Interviewer: How does a small helical binder cover a patch of greasy methionines and phenylalanines while also satisfying the charged side chains around it?

Designer: That is the problem this site poses for a 64-residue minibinder. The target is a DUF192 domain-containing protein from a Candidatus Woesearchaeota archaeon. All structures and outcomes here are computed predictions, not experimental measurements.

Interviewer: The target sequence is: MITNETKSKVLAKDVIICDNVWLSMRGLMFRKELQKGQALLIDLHKDRSAGIHMFFVNFPIDVIWLNSEKLVVESIEDVKPFTLKDPKKFARYILELPKGTLKQKPVSFGDRFTFGLR

The starting binder is: MSRAEEVFEIVERELEEAMKSGPLSEKERKGAKGFLAFVAKEMDLDEEELEEAQRLLQEVLDSQ

Predicted structure:
Amino acid sequence: MITNETKSKVLAKDVIICDNVWLSMRGLMFRKELQKGQALLIDLHKDRSAGIHMFFVNFPIDVIWLNSEKLVVESIEDVKPFTLKDPKKFARYILELPKGTLKQKPVSFGDRFTFGLR
Amino acid sequence: MSRAEEVFEIVERELEEAMKSGPLSEKERKGAKGFLAFVAKEMDLDEEELEEAQRLLQEVLDSQ
């Protein structure tokens, strides 16, 4: 379960975890569109450059970048298929969410998240 | 094997999946080049290694 604790909002209850290099590179490639309440969580295991790609991902997503303290450092709505996005700041965690999640449940820089899975 | 070949093989494996539906579209060919650049960056390839990986990919794309 992925929760914005600062705003008391649950963003996802069904979480796909990518915690190694291979899973992280593949990400959402060749998957069906994320459904409401689903998220893909990438754990890079340290604050680092945290770019994403949308190659062979055929649906748009919303993205949140979190540092090692699980604080929001950046977010982007409506990341289109076949694009690249590089956050300006280092991050450890990347949350990929259905398009529209951030419109309904906005986040602010410095919001604190918790993960109910680990 | 070289680091360039490792990057190319990661990309080629994913391209084989995409090519099961037929030859790659122009958008997919551009996507393959973009994905290779992403993987090369993640594997910290230098300029020479990246150029070799791109050459290997181009050979596959040219064979279609």

Each step makes substitutions in the best design so far and is compared with it. Do G34->S and F35->Y undermine what the starting binder does well?

Designer: Yes, predicted binding weakens. In the binder's second helix, G34 grazes target F55, while F35 rests against target M29, H53 and F55. The variant has no reliable modelled pose. Added hydroxyls may suit this greasy patch poorly, but neither substitution can be blamed alone.

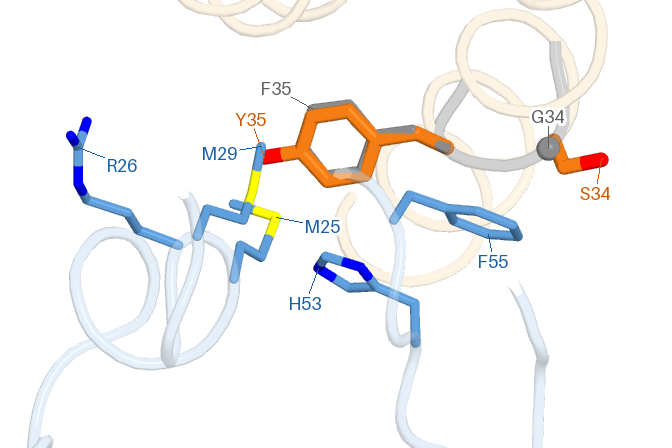
G34->S and F35->Y near target M29, H53 and F55, with old side chains gray, new ones orange and target residues blue. Dashes in these pictures mark polar contacts in a single prediction; some don't hold up in repeat predictions, and the text doesn't count them.

Interviewer: What do A18->I, F35->L and M43->L do to affinity?

Designer: They leave predicted affinity about the same, and only improvements are carried forward. In the first helix, I18 keeps alanine's contact with target F30 and adds F56. L35 holds target M29 and H53 but loses F55, and binder E42 slips off target M25. Position 43 has no steady contact either way. Gains and losses may cancel.

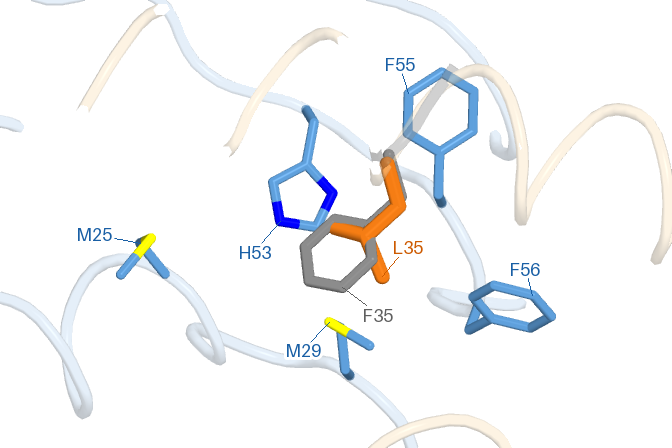
F35->L beside target M29, H53 and F55.

Interviewer: Predict the direction in which K27->H, F38->L and E42->D shift affinity.

Designer: Downward; affinity likely drops. Along the second helix, K27 meets target F82, F38 covers target M25, G51, I52 and H53, and E42 touches target M25 and forms a salt bridge with R48. The replacements may lack the reach, though the variant's placement is too uncertain to tell.

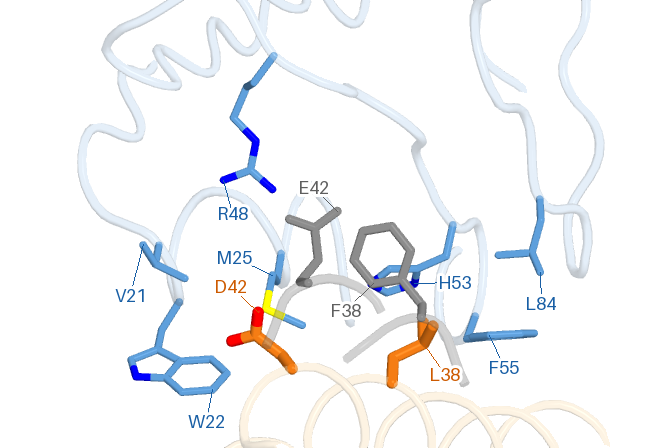
F38->L and E42->D near target M25, R48 and H53.

Interviewer: Suppose K27->R goes in alone. What happens to binding?

Designer: Predicted binding stays put. Arginine lies against target F82 as lysine does, offering a similar long, positive side chain. Binder R13 picks up target W22, while binder E42 loses target M25.

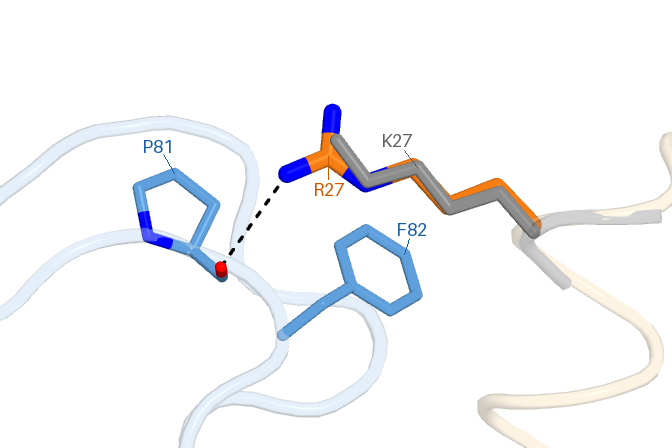
K27->R beside target P81 and F82.

Interviewer: Does F35->V undermine the best design so far?

Designer: Yes, modelled binding falls, and no dependable pose emerges. Valine is short and branches close to the backbone, so it probably cannot span target M29, H53 and F55 as the ring does. It also favors helices less.

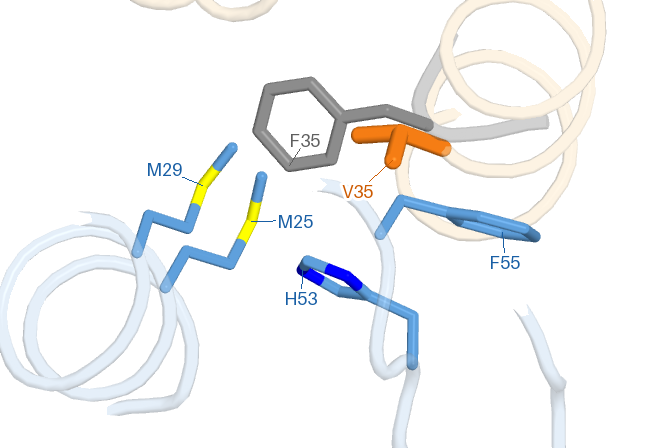
F35->V facing target M29, H53 and F55.

Interviewer: What do A18->R and F35->M do to affinity?

Designer: They reduce predicted affinity, leaving the new contacts uncertain. Arginine brings bulk and charge to where alanine meets target F30, and methionine replaces the rigid ring against target M29, H53 and F55 with a flexible chain. Either could be costly.

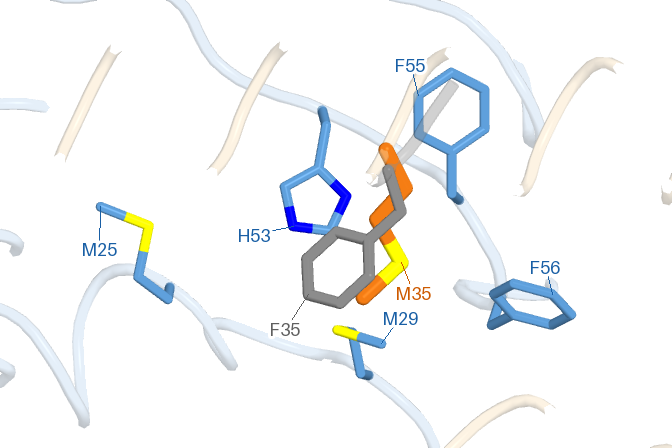
F35->M among target M29, H53, F55 and F56.

Interviewer: Which way does G31->V shift affinity?

Designer: Downward, by prediction. This glycine in the second helix just brushes target F55, F56 and F82. There is no trustworthy pose for valine, but its branches plausibly crowd those rings.

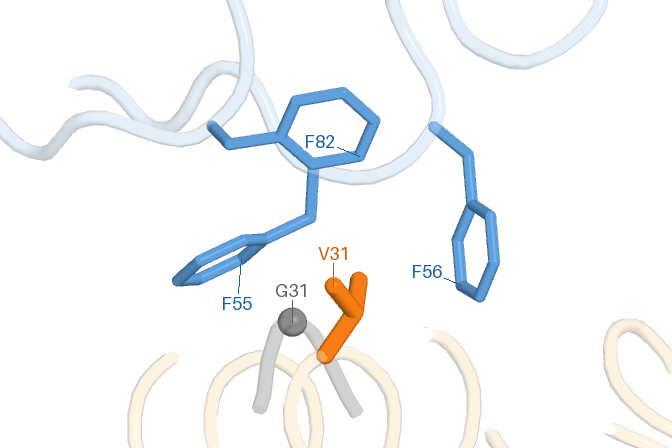
G31->V beside target F55, F56 and F82.

Interviewer: If A32->W and F38->Y go in, what happens to binding?

Designer: It is expected to stay put. A32 only skims target F56, whereas W32 covers target M29, F30 and F56. Y38 keeps target M25, I52 and H53, adds L84, and hydrogen bonds to the backbone of G51. Binder R13 gains target W22, but binder L15 loses target F56. The added contacts bring no clear benefit, so the starting binder stands.

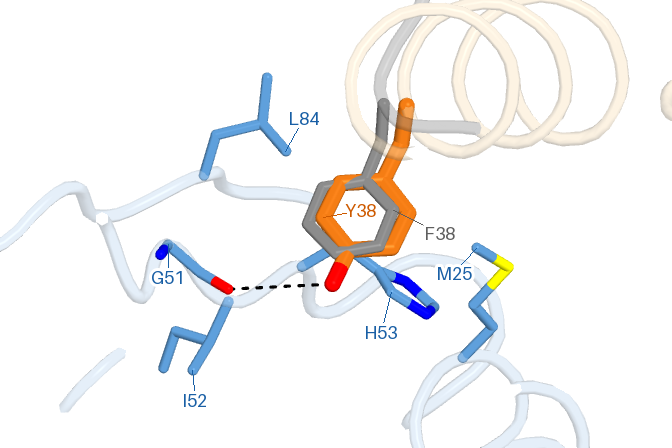
F38->Y with target M25, G51, I52, H53 and L84.

Interviewer: Do G22->A and K27->R undermine what it does well?

Designer: No, they build on it in the prediction, and both are carried forward. R27 keeps lysine's contact with target F82, while binder position 22, in a loop, has no steady contact before or after. Since K27->R alone changes little, the gain seems to need A22. The contacts do not explain it; alanine may stiffen the loop.

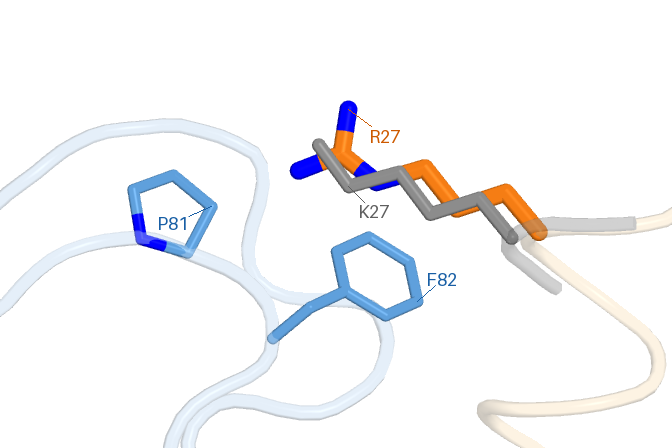
K27->R next to target P81 and F82.

Interviewer: What do R27->K and A32->L do to affinity?

Designer: They reduce computed affinity. Lysine still meets target F82, and L32 turns a glancing contact with target F56 into a fuller one. Those contacts do not account for the loss, and the two effects cannot be separated.

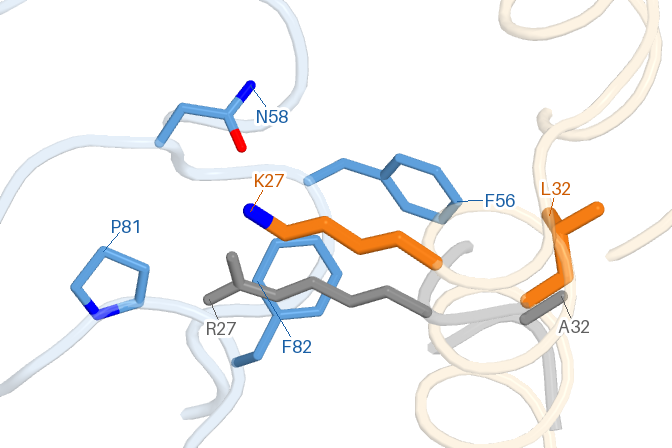
R27->K and A32->L near target F56 and F82.

Interviewer: Predict the direction for E28->Q.

Designer: Downward; affinity likely drops. E28, in the second helix, leans on target F56, and the glutamine variant cannot be placed reliably. Glutamine keeps the size and removes the charge, but E28 has no salt bridge to the target, so the cause is unclear.

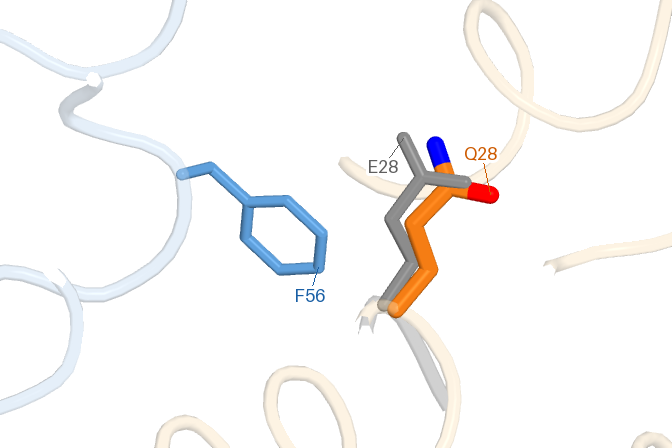
E28->Q beside target F56.

Interviewer: Suppose the step is R27->I, G31->F and K41->N. What happens to binding?

Designer: Predicted binding decreases sharply, with no credible pose. Beforehand, R27 lies on target F82, G31 sits close to target F55, F56 and F82, and K41 lightly touches target D86. A ring at position 31 probably crowds the target, consistent with the valine result, though the other substitutions may contribute.

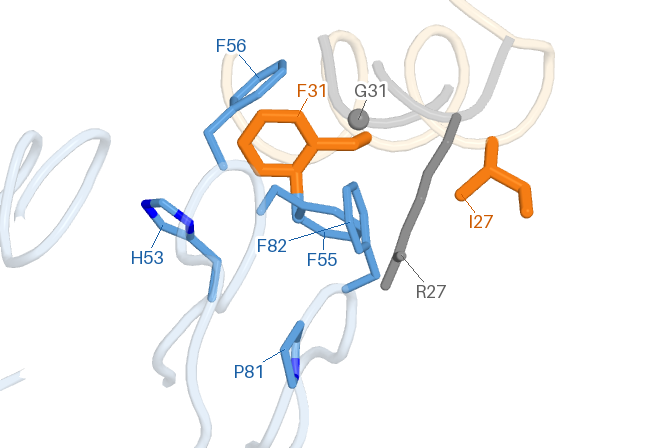
G31->F and R27->I near target F55, F56 and F82.

Interviewer: Do S2->K and G31->A undermine the best design so far?

Designer: No, the variant keeps pace in the prediction, without replacing it. Loop position 2 has no steady target contact either way. A31 settles against target F55, F56 and F82, which glycine only brushes. Binder F38 gains target L84, while binder F35 loses target F55. There appears to be room for a methyl group at position 31.

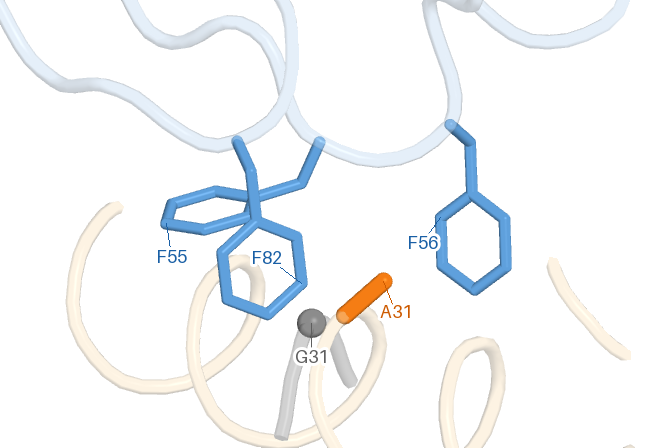
G31->A among target F55, F56 and F82.

Interviewer: What do E14->D and E28->K do to affinity?

Designer: They greatly reduce predicted affinity, and the pose becomes uncertain. E14, in the first helix, lies along target R26 and forms a salt bridge that the shorter aspartate may struggle to keep. K28 reverses the charge beside target F56. Either or both could be responsible.

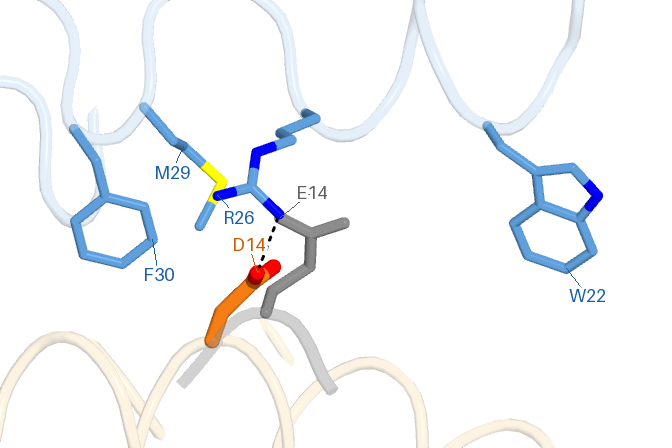
E14->D near target W22, R26, M29 and F30.

Interviewer: Which way does F35->M alone shift affinity?

Designer: Steeply downward, by prediction, with no reliable placement. Being hydrophobic is apparently not enough against target M29, H53 and F55. A ring, or leucine's forked end, may fill this space better than a slender, flexible chain.

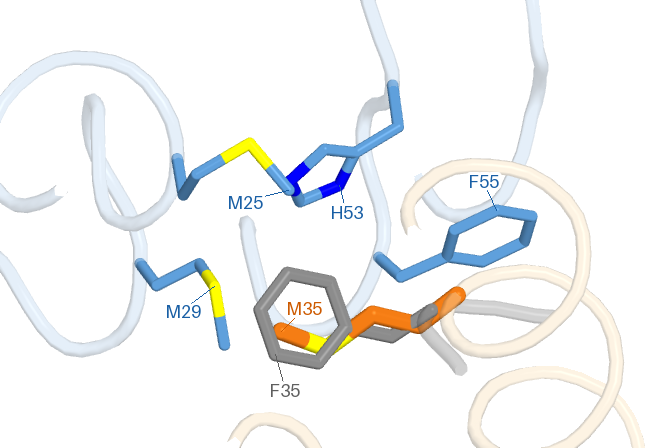
F35->M facing target M25, M29, H53 and F55.

Interviewer: If L24->F goes in, what happens to binding?

Designer: Predicted binding increases, and F24 is carried forward. Leucine in this loop makes no steady target contact, but phenylalanine reaches target F56, and binder L15 gains target F30. The ring probably extends the hydrophobic cover over this aromatic patch.

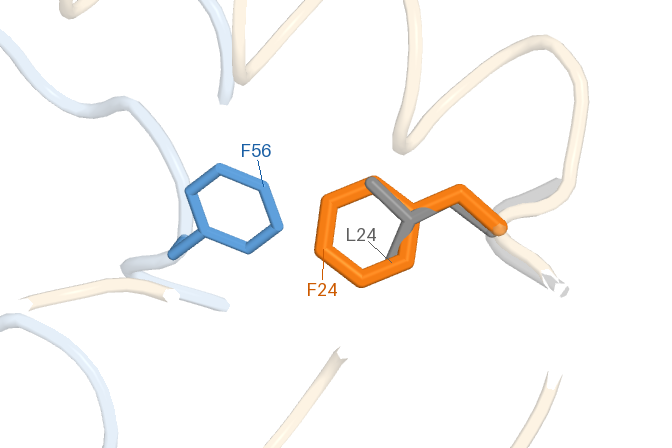
L24->F beside target F56.

Interviewer: Do E28->Q, K30->G and K41->R undermine that design?

Designer: No, they build on its predicted binding, and all three are kept. In the second helix, Q28 still meets target F56, position 30 has no steady contact either way, and R41 preserves the salt bridge that lysine makes with target D86 in that design. Arginine can pair well with a carboxylate, but the unchanged contacts single out no cause. E28->Q is unfavorable alone in an earlier design, so context may matter.

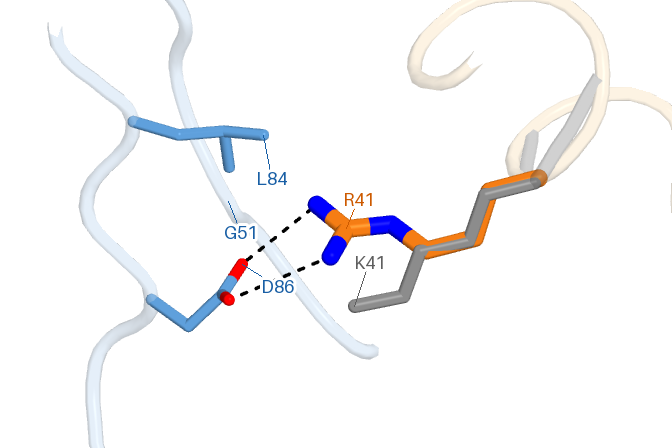
K41->R near target G51, L84 and D86.

Interviewer: What do E16->S, M43->F and D46->T do to affinity?

Designer: They leave modelled affinity about where it is. F43, in the second helix, reaches target M25, which methionine does not steadily touch. Position 16 in the first helix and loop position 46 make no lasting contact before or after. None is kept.

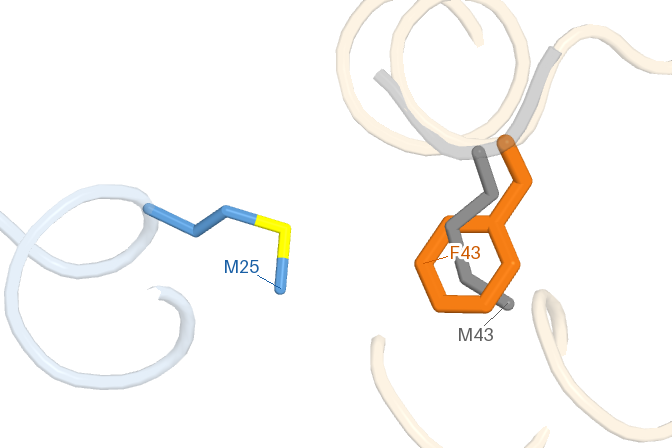
M43->F beside target M25.

Interviewer: Predict the direction for E17->D, F35->L and L50->I.

Designer: Neither direction; affinity is likely about unchanged, so these are not kept. L35 retains phenylalanine's contacts with target M29, H53 and F55, again suggesting that leucine can stand in. Positions 17 and 50, in the first and third helices, have no steady target contact in either form.

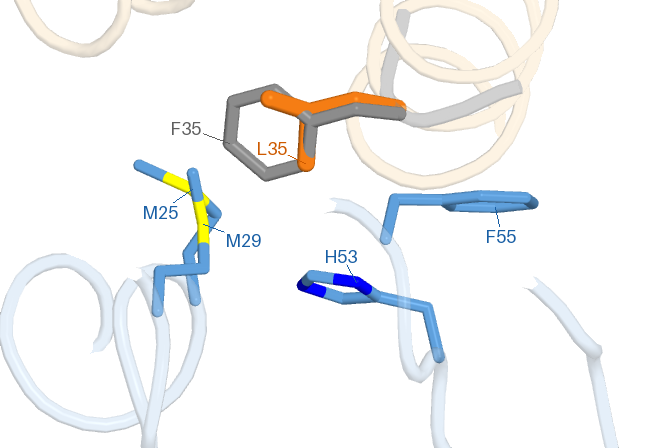
F35->L among target M25, M29, H53 and F55.

Interviewer: Which design is best overall?

Designer: The one carrying G22->A, L24->F, K27->R, E28->Q, K30->G and K41->R. It is predicted to bind far better than the start, with a confidently modelled interface.

Its sequence is: MSRAEEVFEIVERELEEAMKSAPFSERQRGGAKGFLAFVAREMDLDEEELEEAQRLLQEVLDSQ

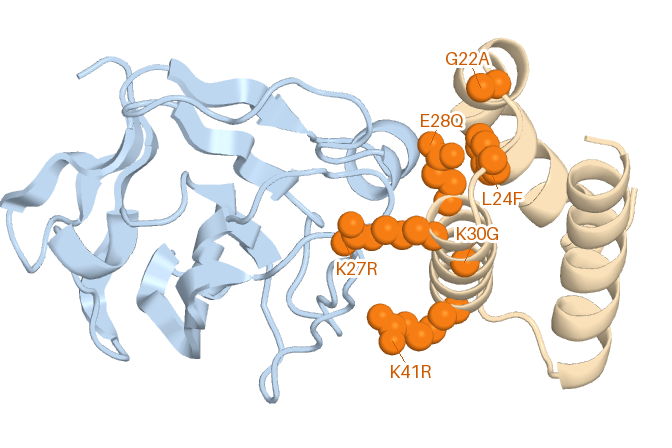
The whole final complex, with the target pale blue, the binder pale orange and side chains that differ from the start as orange spheres.

Interviewer: What does this target want from a binder?

Designer: The predictions favor a hydrophobic center, with binder F35 against target M29, H53 and F55, and binder F38 across target M25 and G51 to H53. Leucine at 35 and tyrosine at 38 appear tolerated, though both are seen only alongside other substitutions. Binder I10 and V39 also cover target M25, binder L15 and A18 meet target F30, and an aromatic ring at loop position 24 is favored beside target F56.

Around that center, the favored design has long charged side chains: binder E14, R41 and E42 pair with target R26, D86 and R48 respectively, and binder R27 lies on target F82. Alanine at binder position 22 seems to help indirectly.

The predictions favor keeping binder position 31 as small as glycine or alanine and avoiding valine or methionine at 35. Less certainly, they argue against tyrosine at 35 and against shortening the glutamates at 14 and 42. Extra bulk at 18, 32 or 43 can add contacts, but brings no predicted gain in the combinations tried.